Biochemist: The target is a glycosyltransferase from Bacteroides, with this sequence: KFIEAIPLNRESLSHTDEKDIILCMVAGFRPQKDQDTLIRTMKLLPANYKLWLVGDGVRRSKCEEIAKVEQVEKRVVFWGIRSDIPNILKTADVIIMSSHWEGFGLAAVEGMAAGKPVIASNVPGLAEVVNGYGLLFNKEEAYELAQLIERLFHDENFYIDIASRCKNRALDFDMTIMVENYL

The starting minibinder has this sequence: SHKQPFFDVLVKQVAFIKETGIYELDAVNFAIAALKYLRENGDFSPEDRKTMTEMIAFLEKIRQ

This is the structural model for those sequences.
């Protein structure tokens, strides 16, 4: 499902150029997900970095306000609820989870299965999945997150290594087969 | 079969819920399904299968 998904056509997407670097987080807008940190990180990145926030929830309006206050609103796209998550993940360049905790880091595993490097906060629910494969940053540390992102896109071998480690980790959780057989 | 990293992660997730009382319903539902699948289909010791049964019972109770 996620491994075989076809990327969206970036040139047909509004406000997206082929040279953009796309950061993506798939999560409801709940307090513990802390999209705030990701939005603040955008201020520390060059103009060709764009942020896709997929999902909805009680904190979406507040996050839109934060994007305006940080003057990054034109680089942040609020997708809302989507049914084509595998295709979106395949289109993005890096998958990020900024949560303060997760019940189980499904979105991180899904990003890994899409063949993308994953950067996650070093917290319960994410660290267990990501440590040793993807990259971890201390929660709420926008500067640290920005440094990891920049390293991925300034060092092609590093990007390839992390993406490969993540894809291999996703195999440990053949979740689509297991979940679909029981749900 | 690999080293059961899925079971190891589920054990830690259940421990976090027991320690903090914090959870998301969809994550609980997924964990129950995964534990039932692993218990039925995995090559586990009787002790590990008992642990899975106990974790399932715990998760089902907090879901109610």
């Amino acid at each position: 499902k996620f491994i075989e998904a076809i990327p969206l056509n970036r040139e047909s997407l509004s406000h997206t150029d082929e040279k953009d670097i796309i950061l993506c987080m798939v999560a409801g807008f709940r307090p513990q997900k802390d999209q705030d940190t990701l939005i603040r990180t955008m201020k520390l990145l060059p103009a060709n970095y764009k942020l896709w926030l997929v999902g909805d929830g009680v904190r979406r309006s507040k996050c839109e306000e934060i994007a305006k206050v940080e003057q990054v609103e034109k680089r942040v796209v609020f997708w809302g609820i989507r049914s084509d998550i595998p295709n979106i993940l395949k289109t993005a360049d890096v998958i990020i989870m900024s949560s303060h905790w997760e019940g189980f880091g499904l979105a991180a595993v899904e990003g890994m299965a899409a063949g993308k490097p994953v950067i996650a906060s070093n917290v319960p629910g994410l660290a267990e999945v990501v440590n040793g494969y993807g990259l971890l940053f201390n929660k709420e540390e926008a500067y640290e997150l920005a440094q990891l992102i920049e390293r991925l896109f300034h060092d092609e071998n590093f990007y390839i290594d992390i993406a490969s480690r993540c894809k291999n980790r996703a195999l440990d959780f053949d979740m689509t087969i297991m979940v679909e057989n029981y749900l | 079969s690999h080293k059961q990293p899925f079971f190891d992660v589920l054990v830690k997730q259940v421990a976090f819920i027991k320690e903090t009382g914090i959870y998301e319903l969809d994550a609980v539902n997924f964990a129950i399904a995964a534990l039932k699948y692993l218990r039925e289909n995995g090559d586990f010791s009787p002790e590990d299968r008992k642990t899975m049964t106990e974790m399932i019972a715990f998760l089902e109770k907090i879901r109610q």

Structural biologist: The structures and outcomes we discuss are computed predictions, plausible but unconfirmed by measurement.

Biochemist: The first trial makes Y23G and E24S in the binder's loop. What happens?

Structural biologist: The starting design has no reliable placement on the target, so Tyr23 and Glu24 have no assignable contacts. The pair is predicted to be damaging. The variant cannot be placed either, leaving the cause unclear, and the start remains our baseline.

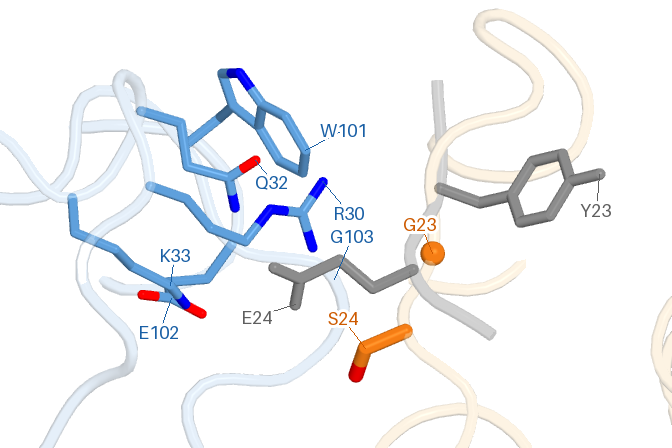
Binder substitutions Y23G and E24S near target Arg30, Lys33 and Trp101, with old side chains gray, new ones orange and target residues blue. In every panel, a dashed line is a polar contact in that particular model; the text counts only contacts that most of the models share.

Biochemist: What about E24K with A27I?

Structural biologist: Neither loop residue Glu24 nor Ala27, in the binder's second helix, has known partners yet. Predicted binding is weaker. The substitutions reverse a charge and add bulk, but with placement still uncertain, no contact explains the loss.

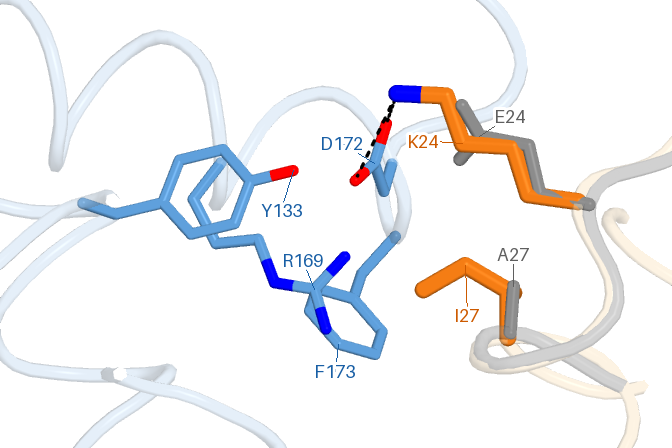
E24K and A27I near target Tyr133, Arg169, Asp172 and Phe173, with the old binder laid onto the new pose.

Biochemist: And E24A with A33I?

Structural biologist: These trim the loop's Glu24 and enlarge Ala33 in the second helix, again without trustworthy starting contacts. They are predicted to diminish binding. No convincing interface emerges to show why, and both are dropped.

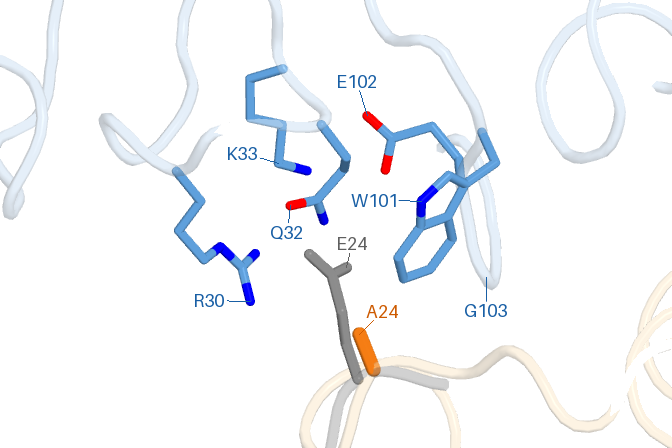
E24A beside target Arg30, Gln32, Lys33 and Trp101.

Biochemist: How do L10M and Y37M fare?

Structural biologist: Binder Leu10 sits in the first helix and Tyr37 in the second, their partners unresolved. The pair is predicted to be tolerated, with no real gain. Met10 rests against target Phe104 and Met37 against target Tyr182, reasonable matches between flexible hydrophobic chains and aromatic rings, but the baseline stays.

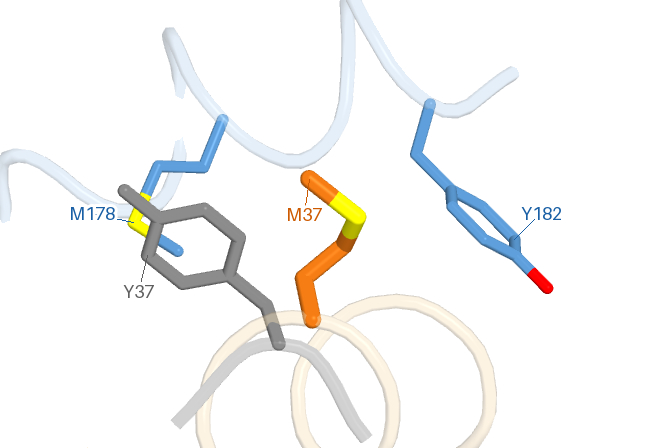
Y37M with target Met178 and Tyr182.

Biochemist: What do H2Y and E24Y do?

Structural biologist: They replace His2, early in the binder's first helix, and the loop's Glu24, neither with defined contacts. The tyrosines are predicted to be damaging. This variant has no dependable docking position, though every setback so far includes losing Glu24, which suggests that residue is useful.

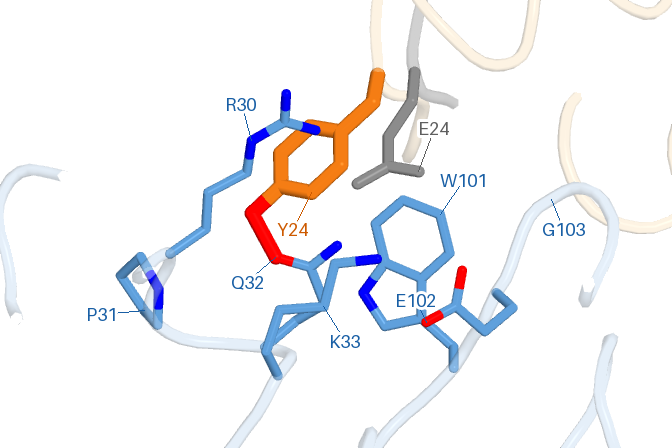
E24Y near target Arg30, Pro31, Gln32, Lys33 and Trp101.

Biochemist: What comes of I22R with A33M?

Structural biologist: Binder Ile22 is in the loop and Ala33 in the second helix, both without established partners. Predicted binding is far stronger, and this becomes the baseline. The binder now has a credible placement, with Arg22 against target Trp101, while Met33 makes no consistent contact. Arginine's long chain and flat, cationic tip suit an aromatic ring, which may explain the gain, although the trial does not separate the substitutions.

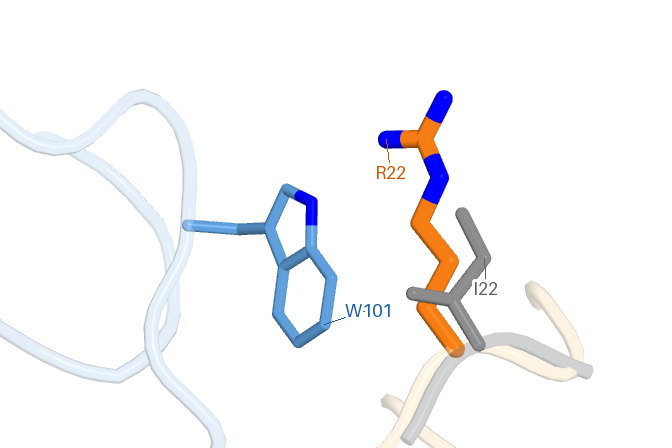
I22R beside target Trp101.

Biochemist: On that baseline, what about H2R and P5R?

Structural biologist: In the binder's first helix, His2 has no lasting contact and Pro5 lies against target Asp172. The pair is predicted to boost binding greatly, and both are carried forward. Each arginine forms a salt bridge with Asp172. Arg2 also hydrogen-bonds to target Asn168, including its backbone, and leans on target Leu171. The charge pairing probably outweighs Arg5's proximity to the target's positive Arg169, and replacing proline may also steady the helix.

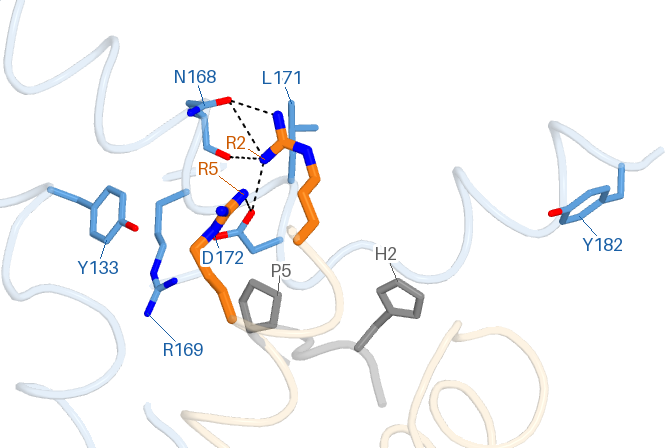
H2R and P5R with target Asn168, Arg169, Leu171 and Asp172.

Biochemist: How does F16L with R22E turn out?

Structural biologist: Phe16, in the binder's first helix, touches target Trp101 and Pro124, and binder Arg22 also meets Trp101. This combination is predicted to be highly damaging. Leu16 retains only Pro124, while Glu22 stays against Trp101. Elsewhere, binder Val9 and Glu24 lose their packing against target Glu128 and Gly103, respectively, and binder Phe30 gains target Met175. A carboxylate is probably a poor partner for the electron-rich tryptophan ring, but either substitution could contribute.

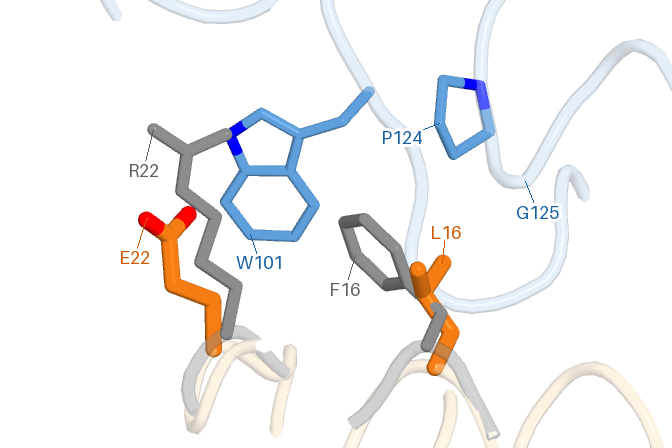
F16L and R22E with target Trp101, Pro124 and Gly125.

Biochemist: And F16N with R22I?

Structural biologist: Again, binder Phe16 starts against target Trp101 and Pro124, and Arg22 against Trp101. Predicted binding is much weaker, so the baseline holds. Asn16 exchanges its packing for a hydrogen bond to target Glu128, and Ile22 still touches Trp101. However, target Gly103 loses its backbone hydrogen bond with binder Gln13 and its packing with binder Glu24. Short, branched isoleucine may seat the loop less well than arginine.

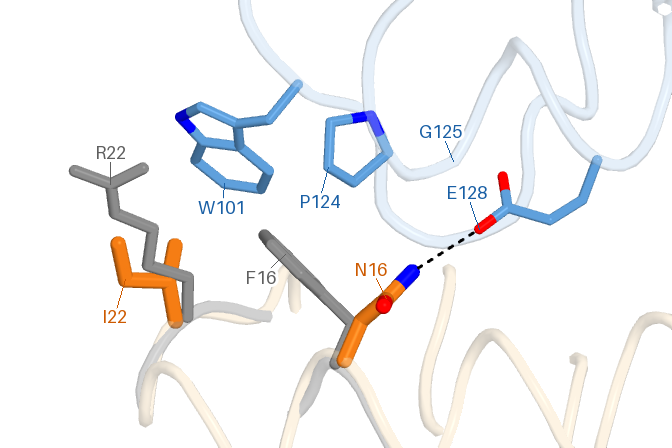
F16N and R22I with target Trp101, Pro124 and Glu128.

Biochemist: What happens with F16N and A31M?

Structural biologist: Binder Phe16 has those same partners, Trp101 and Pro124, while Ala31 in the second helix has no regular contact. The pair is predicted to be advantageous and joins the baseline. Asn16 again hydrogen-bonds to target Glu128, and Met31 reaches target Phe104. Binder Gln13 switches its hydrogen bonding from the target backbone at Gly103 to Phe104 and Gly125, and also rests on Glu128. Added hydrophobic cover and rearranged polar contacts plausibly both help. Since the preceding trial shares F16N, the difference points to keeping Arg22, adding Met31, or both.

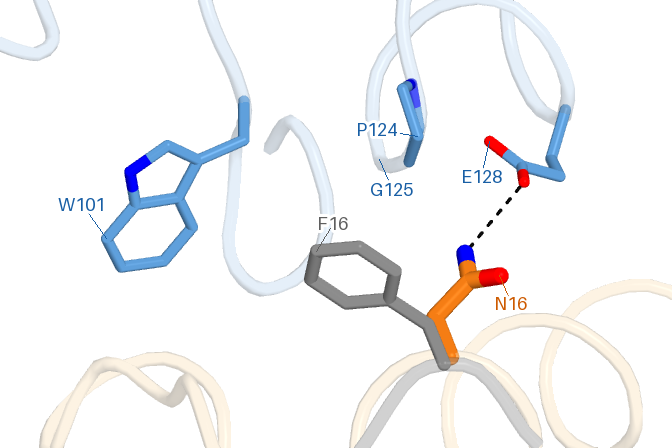
F16N with target Trp101, Pro124, Gly125 and Glu128.

Biochemist: What is the effect of V9R with E24P?

Structural biologist: Val9, in the binder's first helix, sits against target Phe104 and Phe173. Binder Glu24 forms salt bridges with target Arg30 and Lys33, hydrogen-bonds to Gln32 and the Gly103 backbone, and touches Trp101, though it lies near the negative Glu102. The substitutions are predicted to diminish binding sharply. The binder can no longer be placed reliably. Charge in an aromatic patch could be responsible, as could proline, which constrains the loop and offers no side-chain hydrogen bonds.

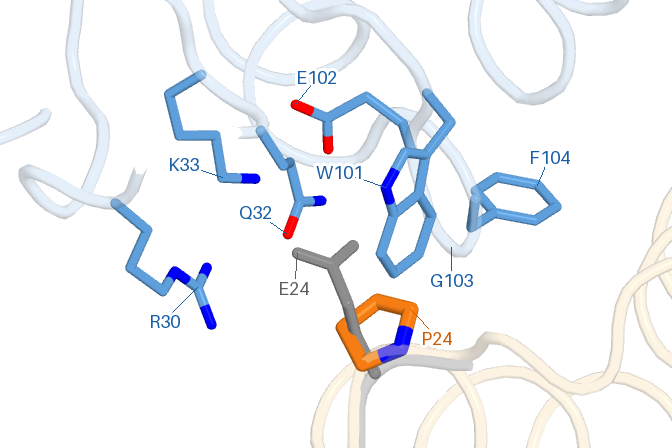
E24P near target Arg30, Gln32, Lys33 and Gly103, with the variant laid onto the earlier design's pose.

Biochemist: How about V9D with M33K?

Structural biologist: Binder Val9 contacts target Phe104 and Phe173, and in this baseline binder Met33 lies against target Met175. Predicted binding is weaker. Asp9 keeps Phe173 and gains a salt bridge with target Arg169, but loses Phe104. The binder's new Lys33 has no stable partner, and its Gln13 stops packing against target Glu128. The salt bridge apparently cannot repay the lost hydrophobic contacts.

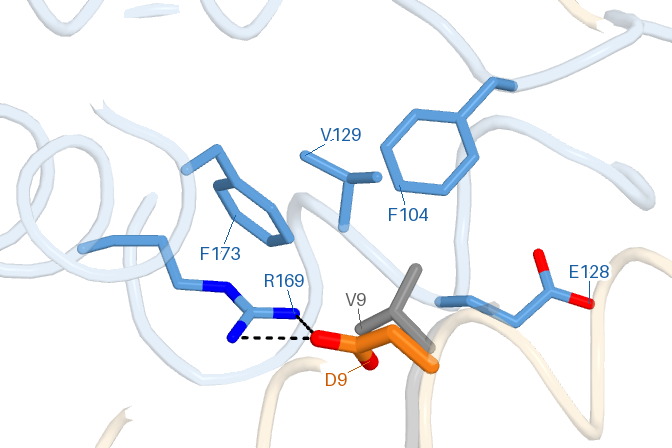
V9D with target Phe104, Glu128, Arg169 and Phe173.

Biochemist: What do L10V and E24Q give?

Structural biologist: Binder Leu10 rests on target Phe104, and Glu24 has its polar network, including the salt bridges to target Arg30 and Lys33. The pair is predicted to be tolerated, though it is not adopted. Val10 only grazes Phe104. Gln24 loses the salt bridges and the bond to target Gln32, but keeps the Trp101 contact and the Gly103 backbone hydrogen bond. Shape and hydrogen bonding may matter more than charge here, or relief of repulsion from target Glu102 may offset the losses.

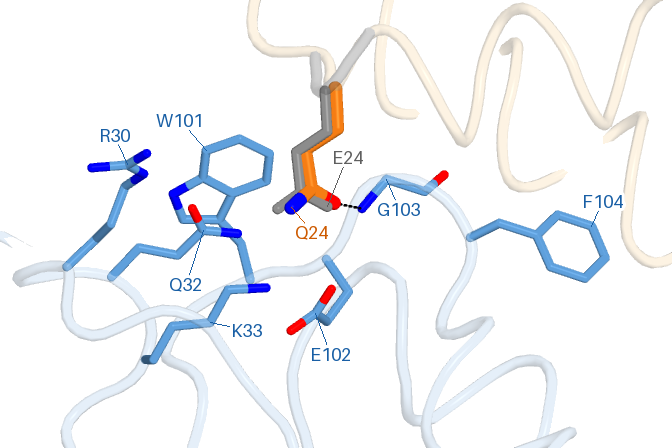
E24Q with target Arg30, Lys33, Trp101, Glu102 and Gly103.

Biochemist: And R22M with G42E?

Structural biologist: Binder Arg22 lies on target Trp101, while Gly42, in the loop after the second helix, has no persistent contact. Predicted binding is essentially unchanged, and the baseline stays. Met22 still meets Trp101, Glu42 finds no partner, and binder Lys3 gains a hydrogen bond to the backbone of target Asp174. A long, flexible side chain therefore seems adequate at position 22, even without positive charge.

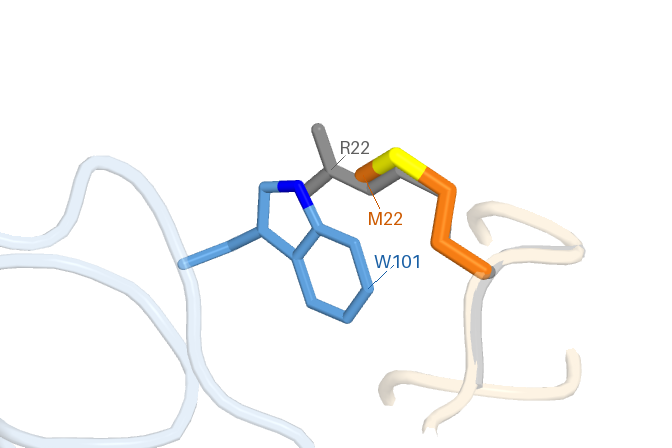
R22M beside target Trp101.

Biochemist: What about N41A with G42P?

Structural biologist: Asn41, ending the binder's second helix, just brushes target Tyr182, and Gly42 has no steady partner. The substitutions are predicted to be neutral and are not kept. Neither Ala41 nor Pro42 engages the target, so this corner probably contributes little.

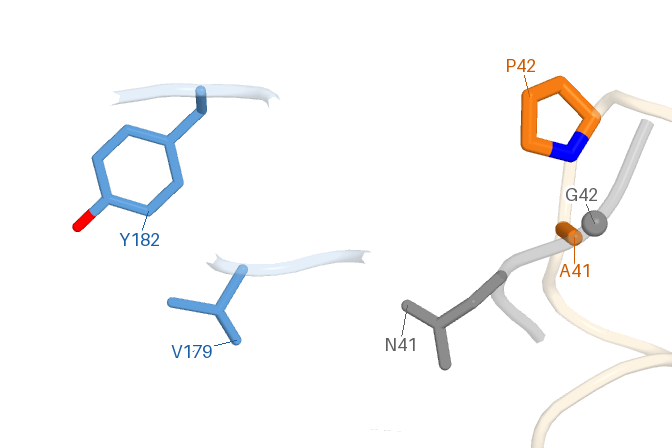
N41A and G42P near target Val179 and Tyr182.

Biochemist: Which design is best overall?

Structural biologist: The one carrying H2R, P5R, F16N, I22R, A31M and A33M. Its interface is modelled with confidence, and its predicted binding is far stronger than the starting design's. Its sequence is: SRKQRFFDVLVKQVANIKETGRYELDAVNFMIMALKYLRENGDFSPEDRKTMTEMIAFLEKIRQ

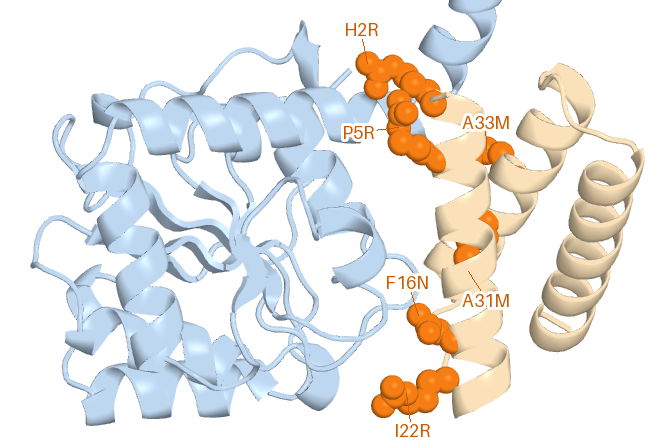
The final complex, with the target pale blue, the binder pale orange and side chains that differ from the start as orange spheres.

Biochemist: So what does this target want from a binder?

Structural biologist: The predictions favor hydrophobic cover around target Phe104, supplied by binder Phe6, Val9, Leu10, Ala27, Phe30 and Met31, with binder Met33 and Tyr37 extending it to target Met175. Around that core, they favor arginines at binder positions 2 and 5 facing target Asp172, and polar amides at 13 and 16 that hydrogen-bond to the target backbone and Glu128, respectively. In the binder's loop, they favor a long arginine or methionine at 22 against target Trp101, and glutamate or glutamine at 24 to reach the backbone of target Gly103.

They argue against charge at binder position 9, lysine at 33, glutamate or isoleucine at 22, and serine, alanine, lysine, tyrosine or proline at 24. Because the substitutions all come in pairs, and some contact positions are never varied, each single-position preference remains an inference.